Mutating a minibinder against a bacterial chelating domain protein

The target was a zinc- or iron-chelating domain-containing protein from Pseudomonadota.

Target sequence: MGKKRNKPMERVCDGCTACCDGWVRITIDGQEAWPGHPCPHSTGSGCAIYENRPDDPCRQFWCGWMLPNSPLPDWIKPDEAKVMVLFAKLTWQSLPVDVALPVGKRIPPRALNWLKAFAEREMRPLIWAECIEENGELQKEQLLYAWGPPAFQQAVQQWQAEGRKLW

Starting binder sequence: MKTLKDILDALVEKELITEEDAKEYLELYKDDKKGRKYIPLKGYKDKNGNPATAFIRQKENGELWVISEYSIEPLEEALKKFGISLEDL

All structures and binding changes here were computed predictions, not lab measurements.

1. The first trial made two loop mutations in the starting binder, P40K and N48S. P40 had rested against the target's S94, while N48 only grazed its D56 and Q60. The modeled complex suggested that the pair tightened binding. S48 formed a hydrogen bond to target Q60, K40 found no lasting partner, and the binder's Y38 picked up target L95. The shorter serine may have suited Q60 better, though either mutation could have been responsible. This variant became the baseline, the best design so far and the one to build on.

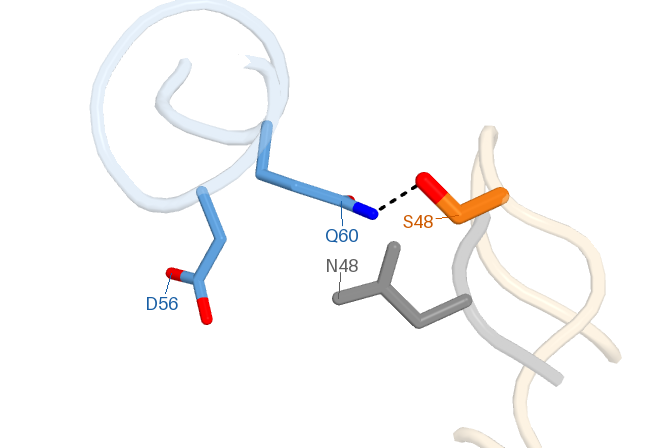
Binder mutation N48S near target D56 and Q60, with the old side chain in gray, the new one in orange and target residues in blue. Each close-up shows one of several predicted models, with close polar atoms joined by dashes; the text goes by what most predictions agree on, which may be fewer bonds.

2. Next came F55Y, Y70M and E73P. The binder's F55 had lain against target T91, L95 and P96, while Y70 brushed target Q60 and L67, and E73 brushed target N69. Together, the mutations were predicted to make binding far worse. No reliable bound arrangement emerged. Proline lacks a backbone NH and may have disturbed the strand at position 73, but this trial could not separate the three changes. None was kept.

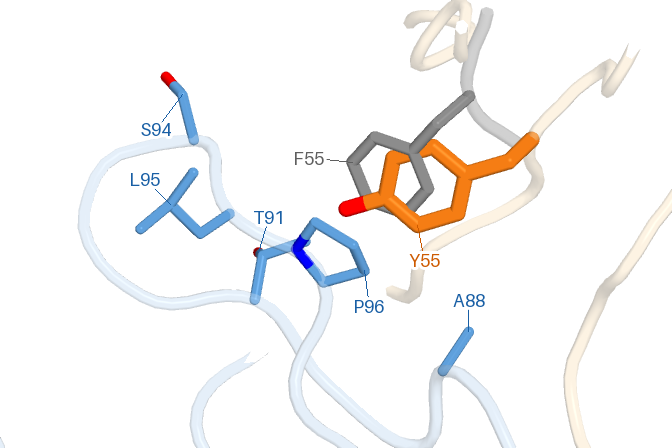
Binder mutation F55Y with target A88, T91, S94, L95 and P96.

3. F55Y returned alongside K30G and K47E. F55 had covered target T91, L95 and P96; of the two loop lysines, K30 had no regular contact and K47 skimmed target R59, Q60 and W62. According to the prediction, binding was essentially unaffected, so the baseline stayed. Y55 still met target L95 and P96 and hydrogen-bonded to T91. Tyrosine therefore looked acceptable here, which pointed to Y70M or E73P as the likelier trouble in trial 2.

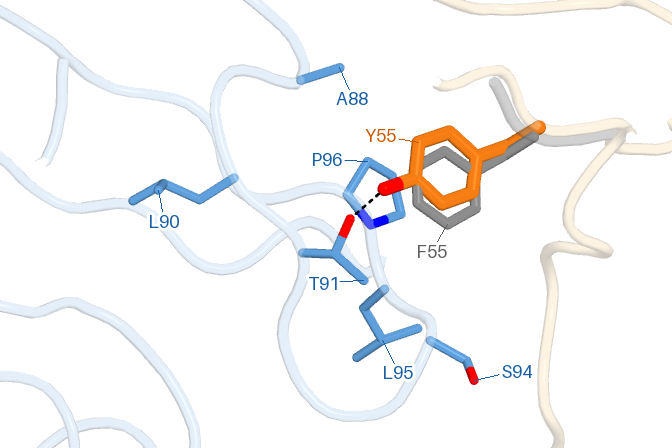
Binder mutation F55Y among target residues including T91, L95 and P96.

4. This trial combined Y38R, F55W and E69L. From a binder loop, Y38 had contacted target L95, P96, M123 and R124 and hydrogen-bonded to the backbone of E122. F55 shared the L95 and P96 patch, and E69 formed a salt bridge with target K89. Against the baseline, the variant was expected to bind far more weakly, and it was dropped. It could not be placed on the target with confidence. Three contact points had changed at once, so none could be singled out.

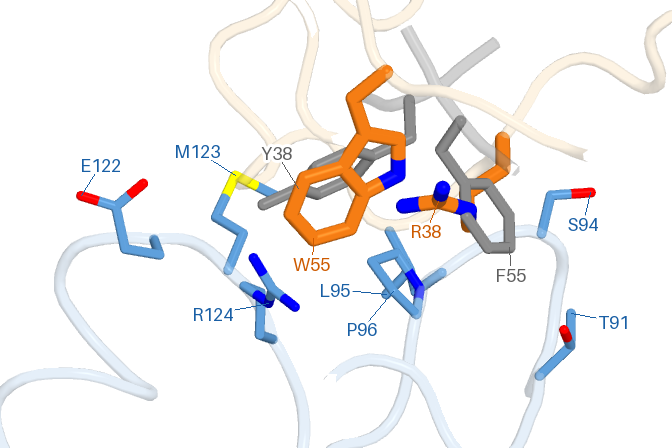
Binder mutations Y38R and F55W with target T91, L95, P96, M123 and R124.

5. K59R changed a single strand residue that had no stable contact with the target. The takeaway from the prediction was that binding held steady. R59 did not engage the target either, so exchanging one positive side chain for another probably mattered little. The baseline was unchanged.

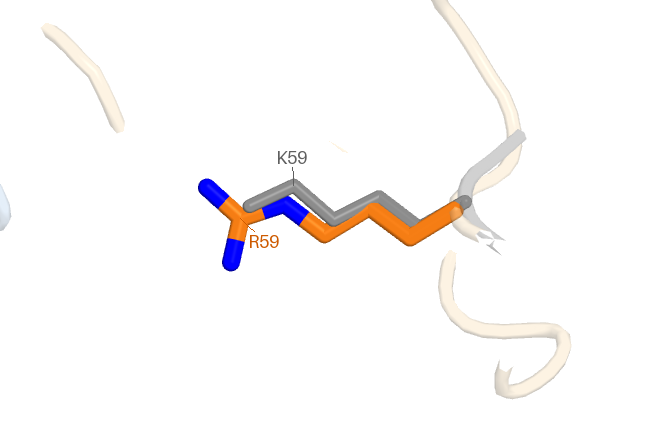
Binder mutation K59R, with no target residue near enough to draw.

6. K59R was then joined by the loop mutations R36N and K37P. R36 had made glancing contact with target M123, and neither lysine had a steady partner. This set was predicted to make the binder hold its target better. N36 hydrogen-bonded to the backbone of target S94 and leaned on L95, while P37 settled against target M123. R59 still had no firm contact and had been neutral alone, so the loop pair probably drove the gain, perhaps helped by proline stiffening the chain beside Y38. All three were carried forward.

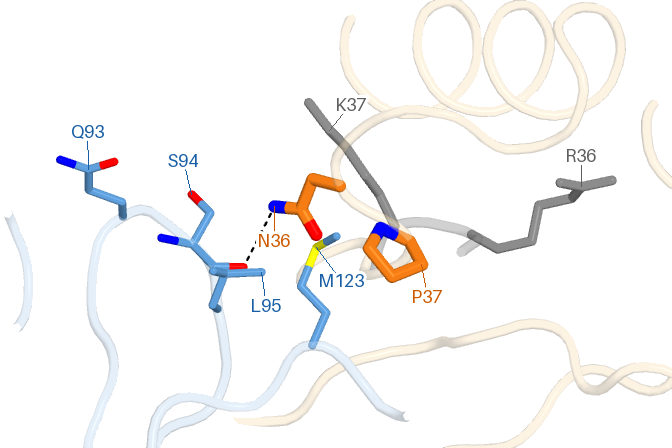
Binder mutations R36N and K37P with target Q93, S94, L95 and M123.

7. R57Y replaced a strand arginine that had lain against target E122, forming a salt bridge with its side chain and a hydrogen bond to its backbone. In the modeled structure, the mutation increased binding. Y57 itself hardly reached E122, but the binder's Y38 gained a hydrogen bond to target R124, and its I72 shifted its packing from target N69 to P71. The benefit may have come from a small resettling of the interface, since the contacts at position 57 did not explain it. R57Y joined the baseline.

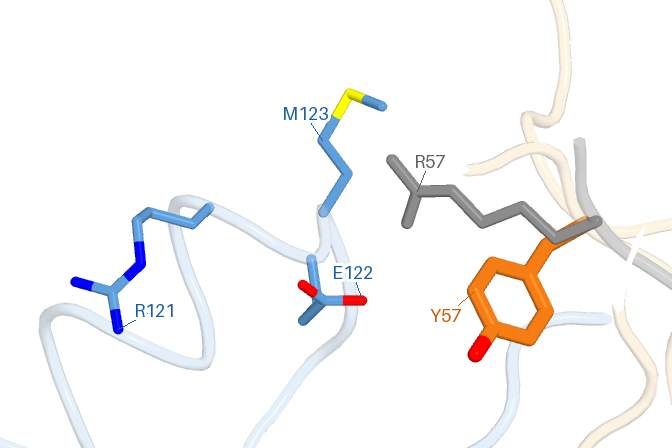
Binder mutation R57Y with target R121, E122 and M123.

8. N36Y and Y38L were tried together. N36 had engaged target S94 and L95, while Y38 lay against target L95, P96 and R124, with hydrogen bonds to R124 and the E122 backbone. Modeling suggested that the pair greatly loosened binding, and it was discarded. There was no trustworthy complex to inspect. Leucine lacks tyrosine's ring and hydroxyl, and a tyrosine at 36 might crowd the loop, so either could have hurt.

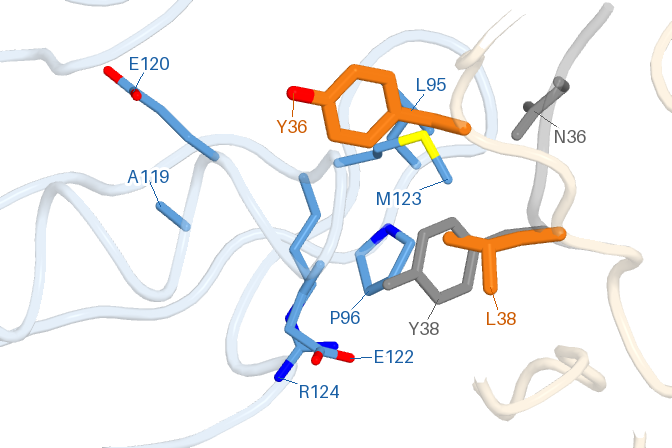
Binder mutations N36Y and Y38L with target L95, P96, E122, M123 and R124.

9. D46S altered a loop aspartate that had only brushed target Q60. The variant was predicted to bind much like the baseline and was not adopted. S46 stayed just as loosely associated with Q60, suggesting a peripheral position. A new contact between binder I67 and target F87 brought no evident benefit.

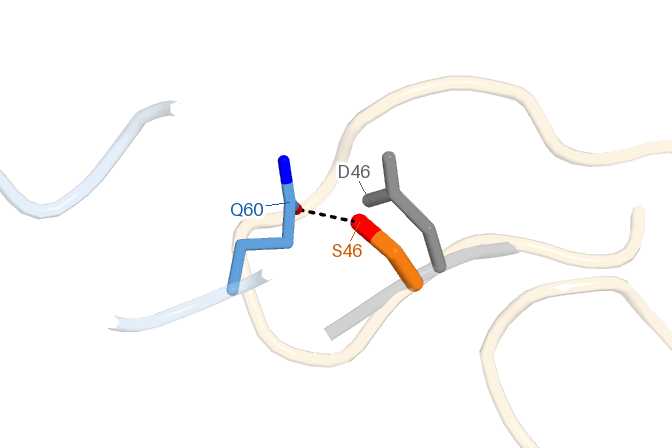
Binder mutation D46S beside target Q60.

10. The next set was D46R, R59Y and E69D. D46 and R59 had lightly touched target Q60 and N69, respectively, and the binder's E69 held the salt bridge to target K89. The computed result was that binding deteriorated sharply, so the baseline stood. No dependable binding geometry was found. Aspartate keeps glutamate's charge with less reach, but the larger side chains at 46 and 59 were also plausible causes.

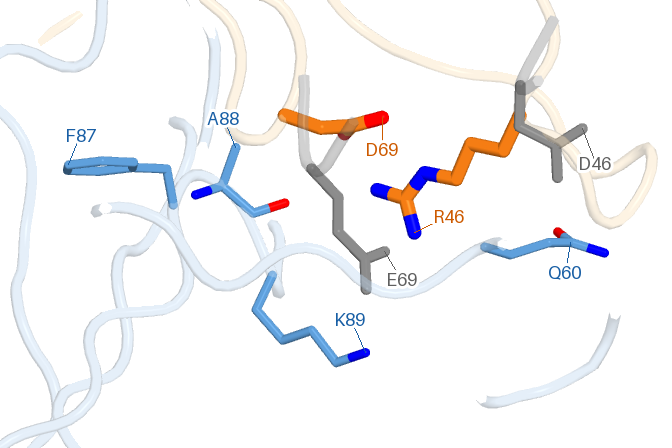
Binder mutations E69D and D46R with target Q60, F87, A88 and K89.

11. Y38K was made alone, replacing the tyrosine that spanned target L95, P96, E122 and R124. Applied to this binder, it was predicted to be highly detrimental. K38 retained only target P96 and the hydrogen bond to the E122 backbone. Its neighbors shifted too: N36 lost its bond to target S94, and P37 gave up target M123. Lysine probably could not replace the broad face of the ring, and its charge may have been unwelcome beside target R124. Y38 stayed.

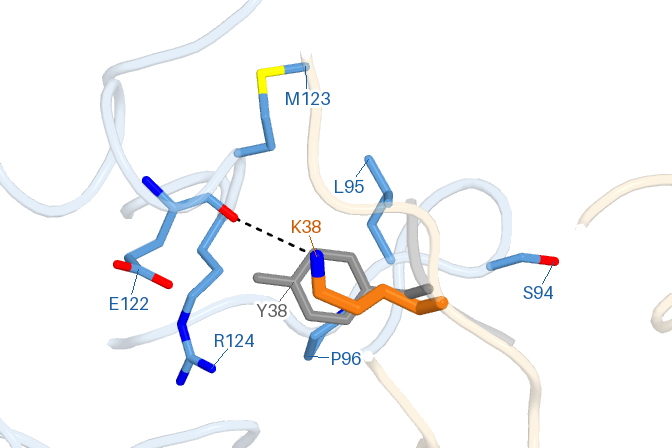
Binder mutation Y38K with target L95, P96, E122 and R124.

12. Y38E came with S68G and S71T. Beyond Y38's contacts around target P96 and R124, the two strand serines had offered little: S68 grazed target F87 and A88, and S71 grazed target L67. The model suggested much looser binding and gave no convincing placement, so the set was rejected. A negative charge at 38 seemed no better a substitute for the ring than a positive one, although the serine mutations may have contributed.

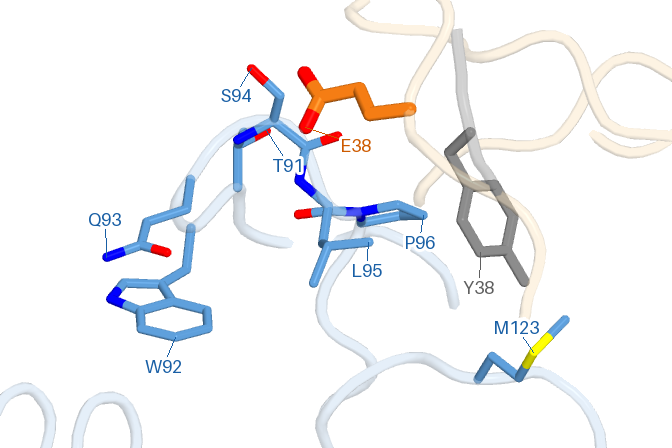
Binder mutation Y38E with target residues including S94, L95, P96 and M123.

13. Three strand mutations followed: F55L, R59T and E73H. F55 had sat against target T91, S94, L95 and P96, whereas R59 and E73 scarcely reached target N69. The combination was predicted to make the design bind far worse, and it was set aside. The complex was too uncertain to read contacts from. F55 had the most contact to lose, making its replacement the natural suspect, though an unproven one.

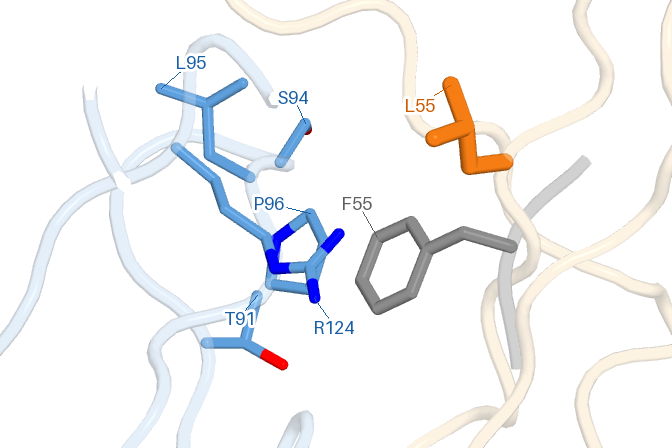
Binder mutation F55L with target T91, S94, L95, P96 and R124.

14. Y38V and E69N changed both the tyrosine lying across target L95, P96 and R124 and the glutamate paired with target K89. According to the structural model, binding decreased steeply. V38 reached only target P96, and binder N36 and F55 both lost their hold on target S94. The binder's new N69 gave up the salt bridge but stayed against target K89 and hydrogen-bonded to the backbone of F87. The small valine looked the likelier cause. Neither mutation was retained.

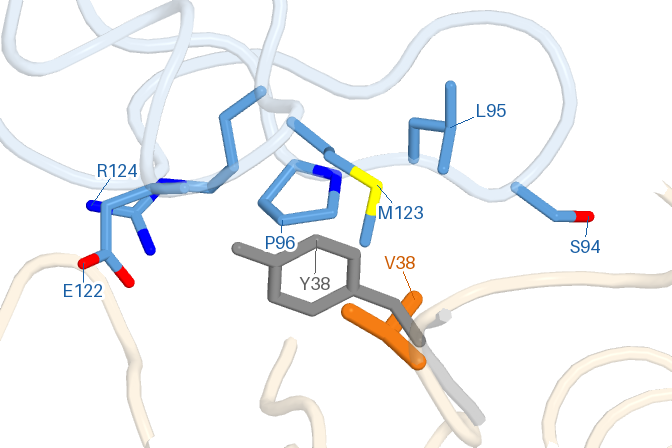
Binder mutation Y38V with target S94, L95, P96, E122 and R124.

15. I72W enlarged a strand residue that had nestled among target L67, P71 and F87, with a backbone hydrogen bond to target N69. Compared with the baseline, the variant's predicted binding was far weaker. W72 kept that bond and reached target F118 and R124, but left L67. Meanwhile, binder Y38 lost its hydrogen bond to target R124, and F55 parted from target S94. The bulky ring may have made its new contacts at the expense of better ones, and isoleucine was kept.

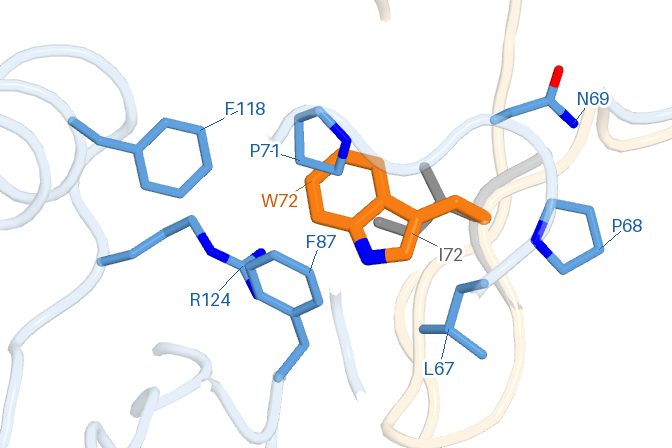
Binder mutation I72W with target L67, N69, P71, F87, F118 and R124.

16. Y38F, Y57F and E69G removed two hydroxyl groups and an acidic side chain. Y38 had hydrogen-bonded to target E122 and R124, Y57 had skimmed that same E122, and E69 had paired with target K89. The modeled takeaway was that binding deteriorated badly, with no credible docked structure. Lost hydrogen bonds at 38 or a floppier loop at 69 could have explained it, but neither was isolated. The baseline remained.

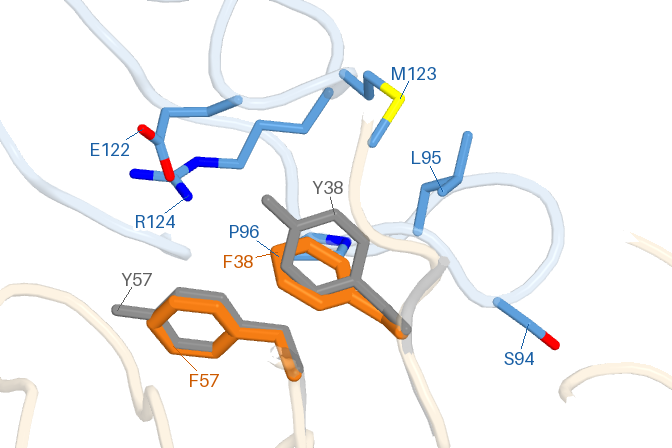
Binder mutations Y38F and Y57F with target L95, P96, E122, M123 and R124.

17. F55L was tested by itself, replacing the ring that covered target T91, S94, L95 and P96. It was predicted to be very harmful to binding and was not kept. L55 touched only target P96, while binder Y38 lost its bond to target R124 and I72 slipped off target P71. Since tyrosine had been tolerated in trial 3, this site appeared to need the reach and flat surface of a ring as well as hydrophobicity. This mutation could also have accounted for trial 13.

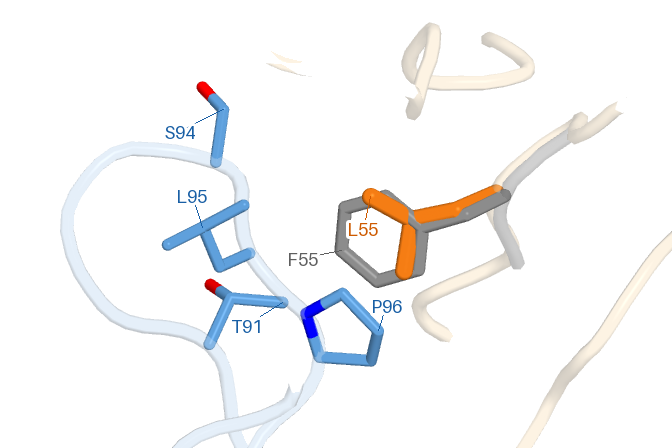
Binder mutation F55L with target T91, S94, L95 and P96.

18. E69N alone removed the charge from the binder's salt bridge partner for target K89. The modeled complex suggested no real change in binding, so the baseline kept E69. The asparagine still rested on K89 and added a hydrogen bond to the backbone of target F87, which may have offset the lost salt bridge. That pointed to Y38V as the main problem in trial 14.

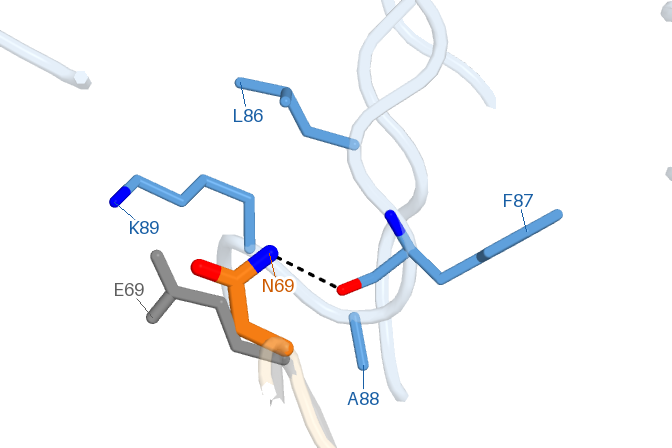
Binder mutation E69N with target L86, F87, A88 and K89.

The best design overall came from trial 7. It carried R36N, K37P, P40K, N48S, R57Y and K59R, had a confidently modeled interface, and was predicted to bind far better than the starting binder.

Final binder sequence: MKTLKDILDALVEKELITEEDAKEYLELYKDDKKGNPYIKLKGYKDKSGNPATAFIYQRENGELWVISEYSIEPLEEALKKFGISLEDL

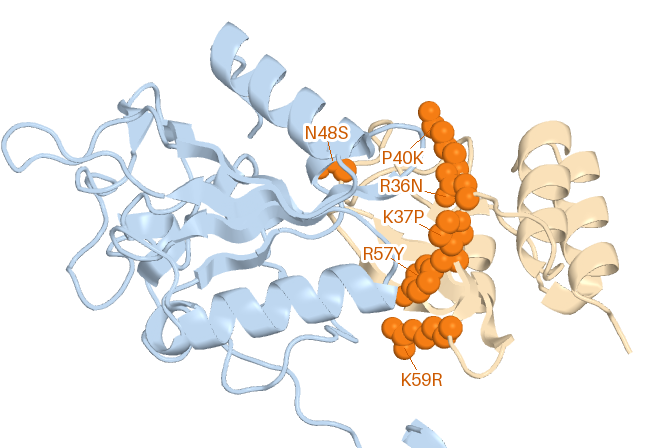
The final complex, with the target in pale blue, the binder in pale orange and side chains that differ from the start as orange spheres.

For this target, the predictions favored two aromatic binder residues over its L95 and P96 patch. Position 38 did best as tyrosine, which combined packing with hydrogen bonds to target R124 and the E122 backbone. Position 55 accepted phenylalanine or tyrosine. Nearby, binder N36 and P37 were favored as a pair, adding a hydrogen bond to the target's S94 backbone and nonpolar contact with its L95 and M123.

Elsewhere, the predictions favored a medium-sized hydrophobic residue, isoleucine, at binder position 72 against target L67, P71 and F87. Position 69 took either glutamate or asparagine beside target K89, and position 57 did better as tyrosine than arginine, so neither starting salt bridge appeared essential. Serine at 48 supplied a hydrogen bond to target Q60, though it was never tested alone. Binder W65 and I67 contacted target N69 and A88, respectively, but were never varied.

The clearest things to avoid, by prediction, were lysine or valine at binder position 38, leucine at 55 and tryptophan at 72. Every variant that replaced Y38 fared far worse, although most carried other mutations too.